Designing a minibinder for a SnoaL-like protein

The target is a SnoaL-like domain-containing protein from Actinoplanes. Its site combines strands, adjoining loops and a helix, and mixes hydrophobic side chains with many arginines.

Target sequence: MNGELAVVEEWLTAINSGDGARVESLSHEEVEIVGPRGRGRAPRAILSEWLGRSGFSSDPVRWFCGGDGRVVVEQQARWTDPATGAAQDSFRIGSFFRVTGGRVAAYERFDAGVAAALTAAGLDPERDEATR

Starting binder, 84 residues: SEEEAEEEVERLLAEKSEEERRRIDAAFLLDFDPRVDESFAAEIDRELAEVLKGASPSELSEALTEFLDRIKAKYFEYRRRRRR

Predicted structure:
Amino acid sequence: MNGELAVVEEWLTAINSGDGARVESLSHEEVEIVGPRGRGRAPRAILSEWLGRSGFSSDPVRWFCGGDGRVVVEQQARWTDPATGAAQDSFRIGSFFRVTGGRVAAYERFDAGVAAALTAAGLDPERDEATR
Amino acid sequence: SEEEAEEEVERLLAEKSEEERRRIDAAFLLDFDPRVDESFAAEIDRELAEVLKGASPSELSEALTEFLDRIKAKYFEYRRRRRR
């Protein structure tokens, strides 16, 4: 359980640092990006490419864990313009990760917030909250 | 309608290689969450369908990059509008 939380924490820290090589090393060679249309499975290099264009960073607020590789994180997300550094937007999101073999295998972002992420993950906010 | 736009995107993507589809889907979902509003999702699907119809195979990668940049700007504007 705590190992899976540590993987996601390091993954999110690497994103905040702009460290694409570290994000990739913490991810499966092919990573699943999940959403309502289905799954986009791509080489993990798509994550470092995304970092280069997105300006995304976040502060984790609450953590949830199912003990079986399911991790949900509530985050305060922030975006800056990668070209100018100017702030673009900020809002609270939830993210659902699947961790296997010590690496992120799947990632799904819920911009409506953590409740949607918990529902998708089948986690109970009262039972499954973890301390980080 | 949203259903028609989504079906058109799926039809056009079926013409692409599996690797291209997977990469387009992954990049799309990293940049925004279309579930936050159905009308936004439908608008973006209509725009994606136009890109997929209008770009030759040699132009597609650049056209998709420009599309993703455009929808990101629209997405933030949409999110700001909803917070009012």

All structures and binding outcomes here are computed, not measured. Each variant is made from, and compared with, the best design so far, called the current lead. Only improvements are carried forward. Target residues are labelled as such; all others are the binder's.

1. Does Arg22Glu loosen the binder's hold on the target? Prediction: No, the hold becomes firmer, and this becomes the current lead. In helix 2, Arg22 pairs with target Glu30 but sits beside the like-charged target Arg41. Glutamate forms a salt bridge with that arginine and keeps the hydrogen bond to its backbone, probably replacing repulsion with attraction.

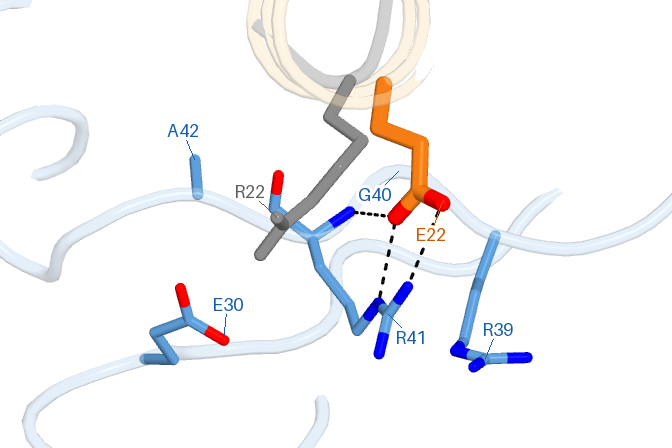
Arg22Glu near target Glu30, Gly40 and Arg41, with the old side chain gray, the new one orange and target residues blue. Dashes in these pictures mark polar contacts in a single prediction; some don't hold up in repeat predictions, and the text doesn't count them.

2. Following Ala26Gly and Lys72Phe, how does binding compare with the current lead? Prediction: It is far worse. Glycine gives up helix 2's snug contact with target Ile33 and Gly40. In helix 4, phenylalanine trades hydrogen bonds to the target backbone for packing against target Ser54 and Trp79. Neither mutation can be blamed separately.

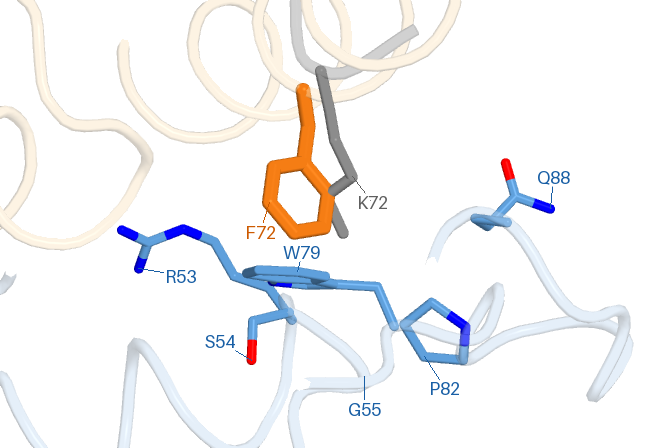
Lys72Phe near target Arg53, Ser54 and Trp79.

3. Does Arg79Leu improve or worsen binding? Prediction: It worsens it greatly. Arg79, in helix 4, lies against target Phe91 and hydrogen-bonds to the backbone of target Asp111. Leucine, shorter and nonpolar, finds no lasting contact, and the binder shifts.

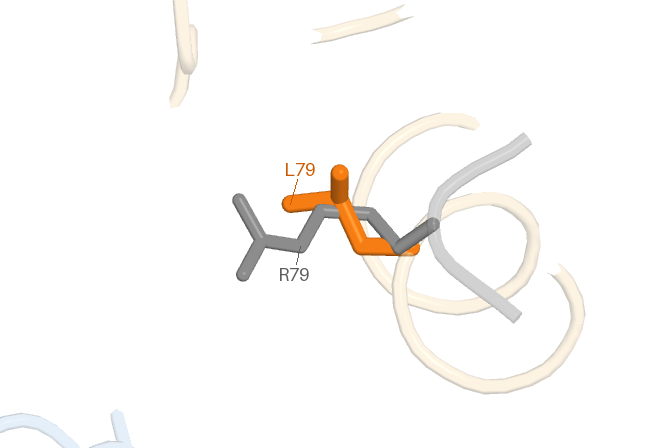
Arg79Leu, with the old binder laid onto the new pose and no target residue near enough to draw.

4. Is binding diminished in the Asp25Val, Asp33Pro variant? Prediction: No, it is enhanced, and both mutations join the current lead. Valine in helix 2 rests against target Arg39. Proline, in the following loop, sacrifices a hydrogen bond but removes a negative charge beside target Asp111. The binder repositions, and either mutation could be responsible for the gain.

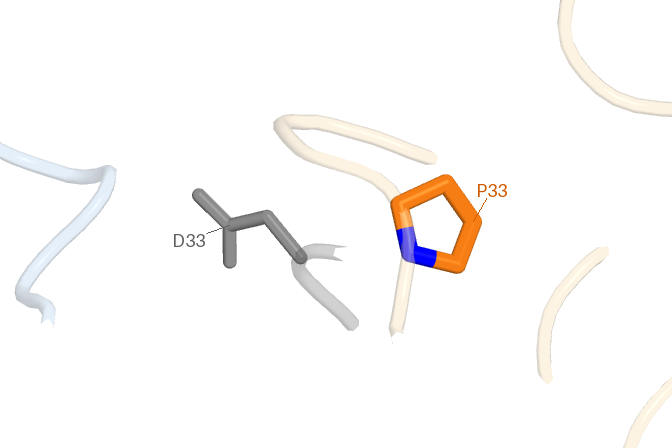
Asp33Pro, with the old binder laid onto the new pose and no target residue near enough to draw.

5. Is binding enhanced by Phe32Tyr with Pro33Tyr? Prediction: No, it is greatly diminished. Tyr33 leans on target Arg109, but loop position 32 loses its backbone hydrogen bond to that residue. The binder moves, possibly because the loop changes shape.

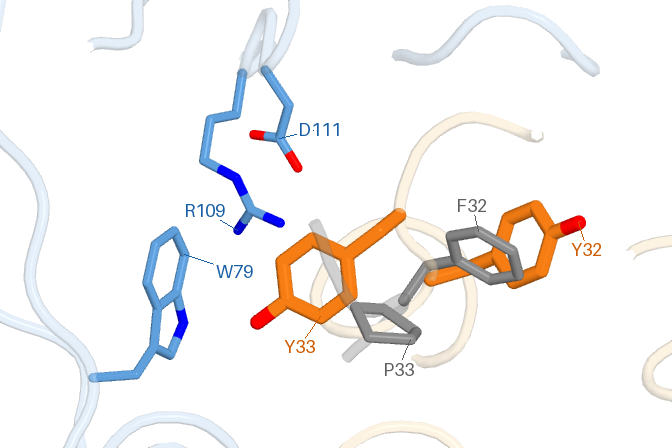
Phe32Tyr and Pro33Tyr near target Trp79, Arg109 and Asp111.

6. Do Leu30Gly and Pro33Asp reduce the binder's hold? Prediction: Yes, severely, and no reliable binding arrangement emerges. Leu30, in helix 2, nestles among target Ile33, Ile46, Leu47, Trp50 and Tyr107. Glycine would leave this hydrophobic pocket empty, a likely cause, although the loop mutation may contribute.

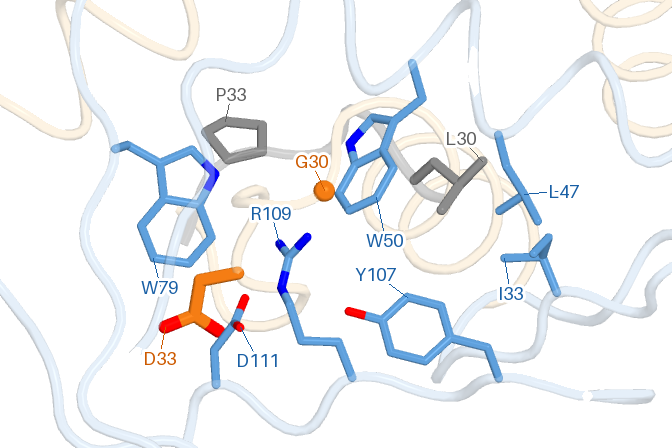
Leu30Gly and Pro33Asp laid onto the earlier pose, near target Ile33, Trp50, Tyr107 and Asp111.

7. Following Asp69Glu, how does the binder compare with the current lead? Prediction: It binds comparably, so Asp69 stays. Either acid at this helix 4 position only grazes target Arg53, so the extra length seems to offer little.

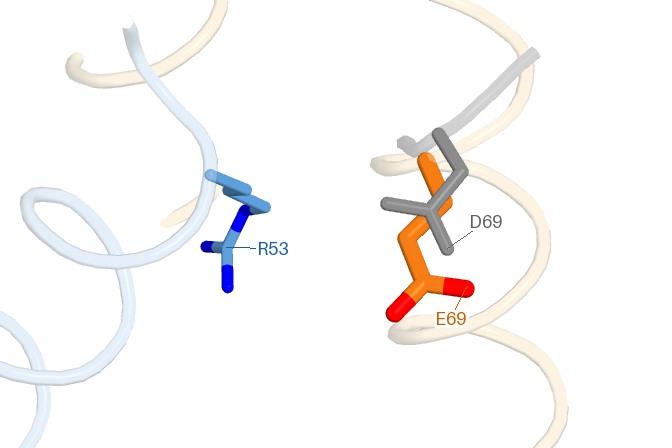
Asp69Glu near target Arg53.

8. Does Tyr75Ile help or harm binding? Prediction: It harms it greatly. Tyr75 merely brushes target Trp79 and Phe91, and isoleucine makes no consistent contact. Its helix 4 neighbours Lys72 and Phe76 also lose contacts, suggesting that the ring helps seat the helix.

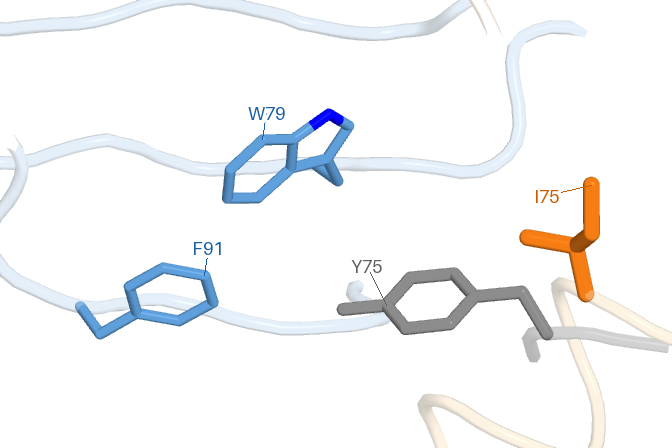
Tyr75Ile near target Trp79 and Phe91.

9. Is binding diminished by Arg79Leu in the present current lead? Prediction: No, it is about the same, and Arg79 is retained. Arginine now forms a salt bridge with target Asp89 and touches target Phe91, while leucine settles against target Gln88 and Asp89. Unlike in variant 3, leucine finds a surface to rest on, which may explain the different result.

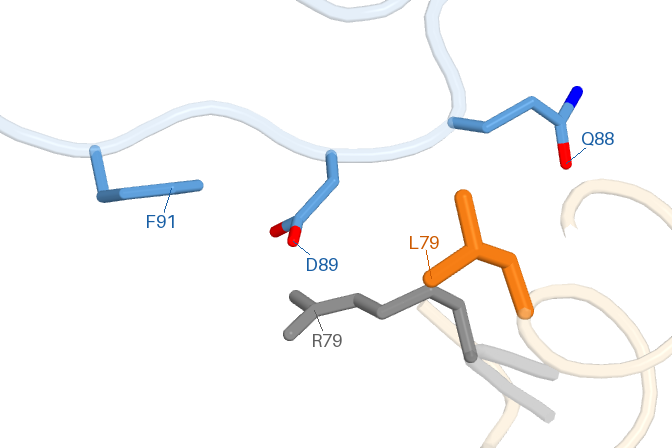
Arg79Leu near target Gln88, Asp89 and Phe91.

10. Is binding enhanced by Arg79Tyr? Prediction: No, it falls sharply. Tyrosine loses the salt bridge and only skims target Gln88, apparently lacking the replacement packing that leucine finds. Farther away, Glu6 loses its salt bridge to target Arg37.

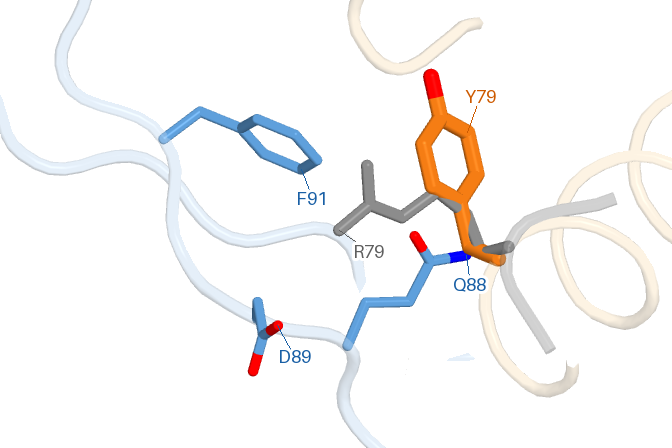
Arg79Tyr near target Gln88, Asp89 and Phe91.

11. Does Leu30Phe weaken the binder's hold? Prediction: Yes, by a large margin. The ring reaches the pocket but loses contact with target Ile46 and the backbone hydrogen bond to target Arg109. The binder shifts, suggesting that this pocket selects for shape as well as hydrophobicity.

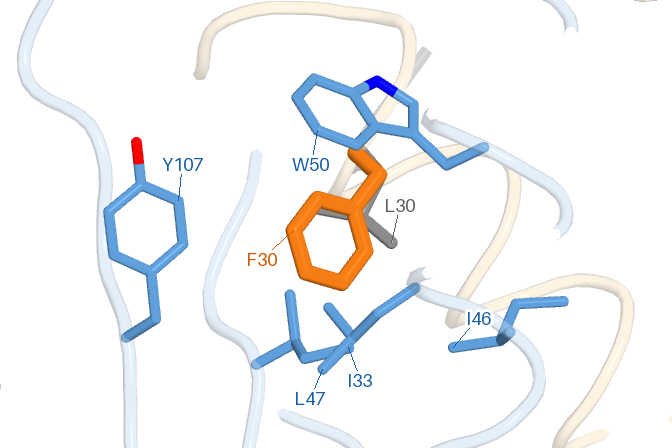
Leu30Phe among target Ile33, Ile46, Leu47, Trp50 and Tyr107.

12. Following Asp31Tyr and Arg79Ser, how does binding compare with the current lead? Prediction: It is far worse. At the end of helix 2, tyrosine packs against target Trp50 and Arg53 but cannot keep aspartate's salt bridge to the latter. Ser79 loses the bridge to target Asp89. Either loss could matter.

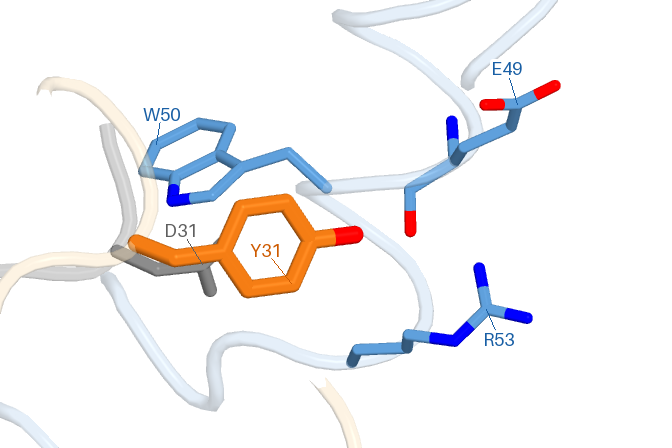
Asp31Tyr near target Glu49, Trp50 and Arg53.

13. Do Glu22Asp and Lys72Glu improve or worsen binding? Prediction: They worsen it greatly. The shorter Asp22 still touches target Arg41 but loses both salt bridge and hydrogen bond. Glu72 gives up lysine's hydrogen bond to the backbone of target Arg53 and makes only glancing contacts. Their separate effects are unknown.

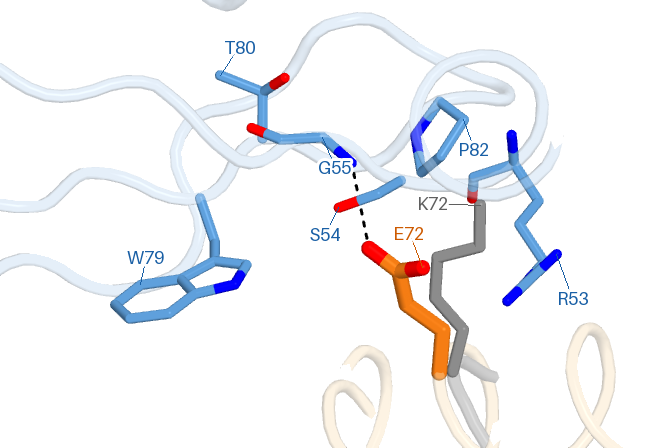
Lys72Glu near target Arg53, Ser54, Trp79 and Pro82.

14. Is binding diminished in the Arg35Gly, Phe76Lys variant? Prediction: Yes, it is diminished. Glycine removes the loop's hydrogen bonds to the backbones of target Arg92 and Asp111. Lys76, in helix 4, exchanges broad packing around target Trp79 for a salt bridge to target Asp81, which apparently cannot offset the combined losses.

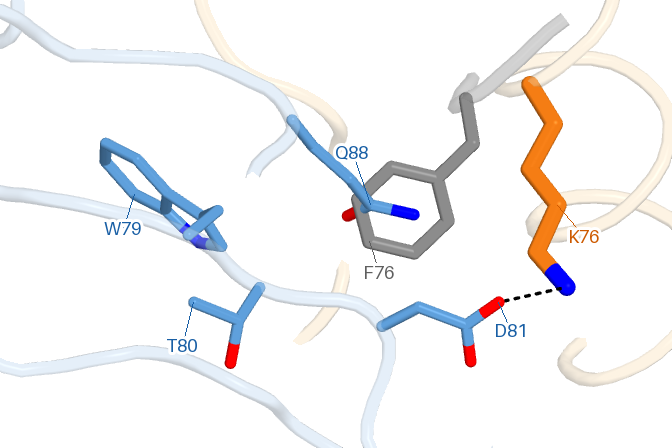
Phe76Lys near target Trp79, Thr80, Asp81 and Gln88.

15. Is binding enhanced by Leu30Ala with Pro34Lys? Prediction: No, it is greatly diminished, and the binder cannot be placed with confidence. Alanine probably underfills the pocket, while lysine replaces a loop proline that fits against target Trp79, Phe91 and Asp111. Both may contribute.

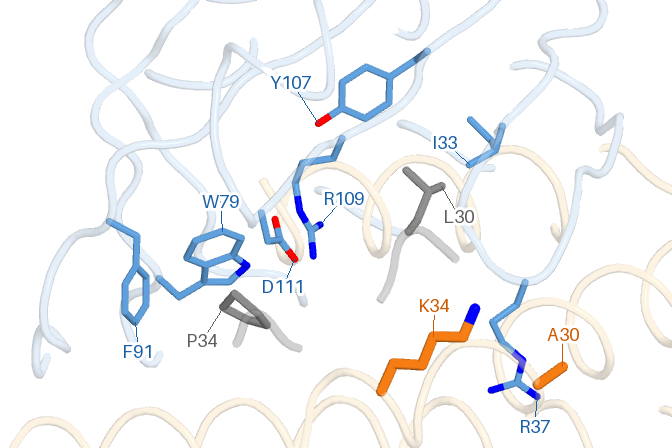
Leu30Ala and Pro34Lys laid onto the earlier pose, near target Ile33, Trp79, Phe91 and Tyr107.

16. Do Asp31Ile and Pro33Ser reduce the binder's hold? Prediction: Yes, drastically, leaving its position uncertain. Isoleucine cannot form the salt bridge to target Arg53, and serine may loosen the loop, but neither explanation is tested alone.

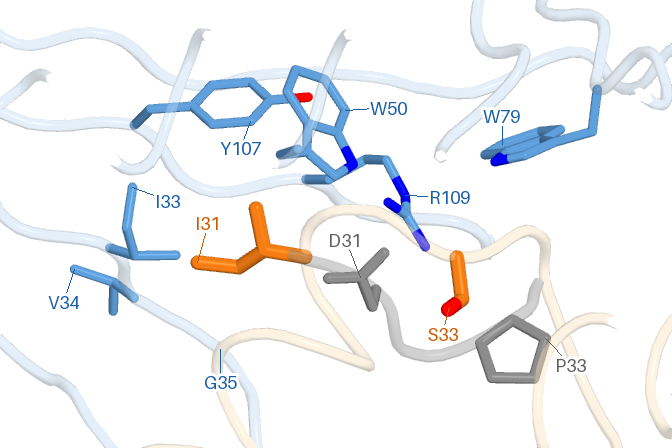
Asp31Ile and Pro33Ser laid onto the earlier pose, near target Trp50, Trp79 and Arg109.

17. Following Lys72Trp, how does the binder compare with the current lead? Prediction: It binds better and becomes the current lead. Tryptophan gives up a hydrogen bond but spreads across target Arg53, Ser54 and Trp79, and its broad ring probably supplies the gain. Phenylalanine's result in variant 2 may therefore reflect its smaller ring or the accompanying Ala26Gly.

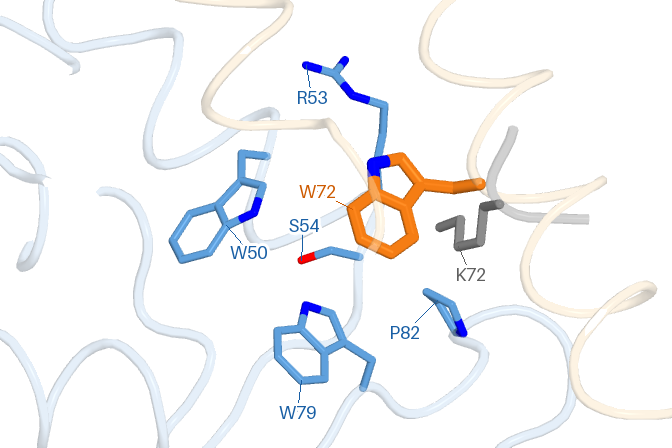
Lys72Trp near target Trp50, Arg53, Ser54 and Trp79.

18. Does Ala26Arg improve or worsen binding? Prediction: It worsens it greatly. Alanine fits closely against target Ile33, Gly40 and Arg41. Arginine seems too large for that space: the binder shifts, and the new side chain ends up against target Arg37.

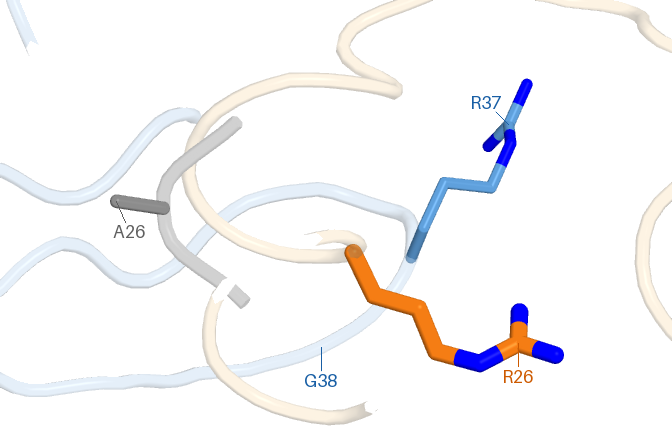
Ala26Arg near target Arg37 and Gly38, with the old binder laid onto the new pose.

19. Is binding diminished in the Glu10Gly, Glu22Arg variant? Prediction: Yes, it is diminished. Glycine removes helix 1's light touch on target Arg37 at position 10. Arg22 lies against target Arg41 without glutamate's hydrogen bond to its backbone. This agrees with variant 1, though Glu10Gly may share the blame.

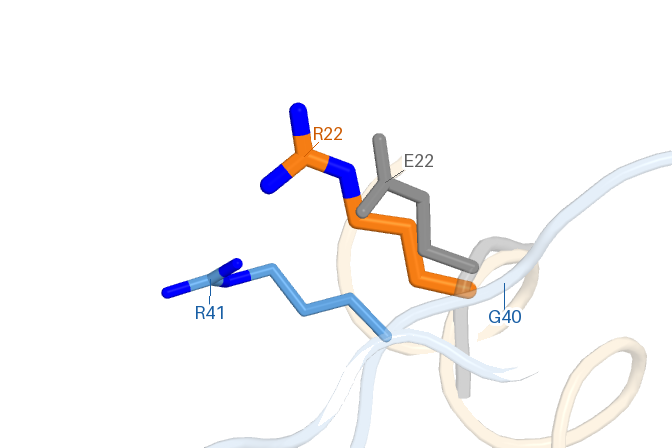
Glu22Arg near target Gly40 and Arg41.

The best design overall is variant 17, carrying Arg22Glu, Asp25Val, Asp33Pro and Lys72Trp. It is predicted to bind far better than the starting binder, with a confidently modelled interface.

Final sequence: SEEEAEEEVERLLAEKSEEERERIVAAFLLDFPPRVDESFAAEIDRELAEVLKGASPSELSEALTEFLDRIWAKYFEYRRRRRR

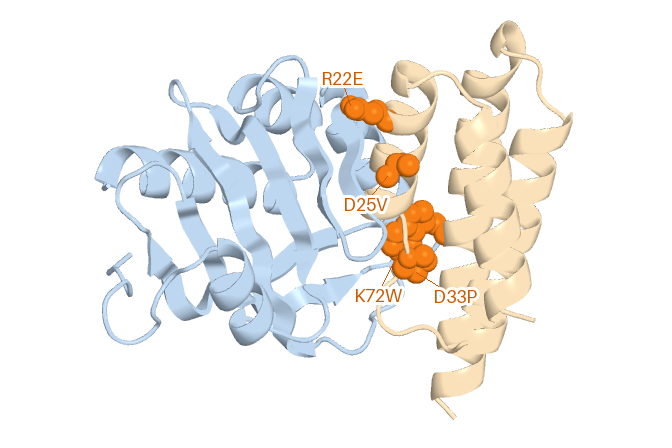
The final complex, with the target pale blue, the binder pale orange and side chains that differ from the start as orange spheres.

The predictions favor a binder whose helix 2 places leucine at position 30 in the target's hydrophobic pocket and a small alanine at 26 against the target's strands. They favor glutamate at 22 beside target Arg41 and aspartate at 31 opposite target Arg53, though the evidence for 31 comes from paired mutations. Val25 and Pro33 are supported as a pair. Around target Trp79 and Phe91, the preferred design presents Pro34, Arg35 and the aromatic Trp72, Tyr75 and Phe76. Position 79 suits arginine, with leucine tolerated only in the later pose tested.

The predictions argue against shrinking or enlarging Leu30, crowding position 26, putting a positive charge at 22, and placing isoleucine at 75 or tyrosine at 79. Every variant that replaces Pro33 also fares badly, although each carries a second mutation.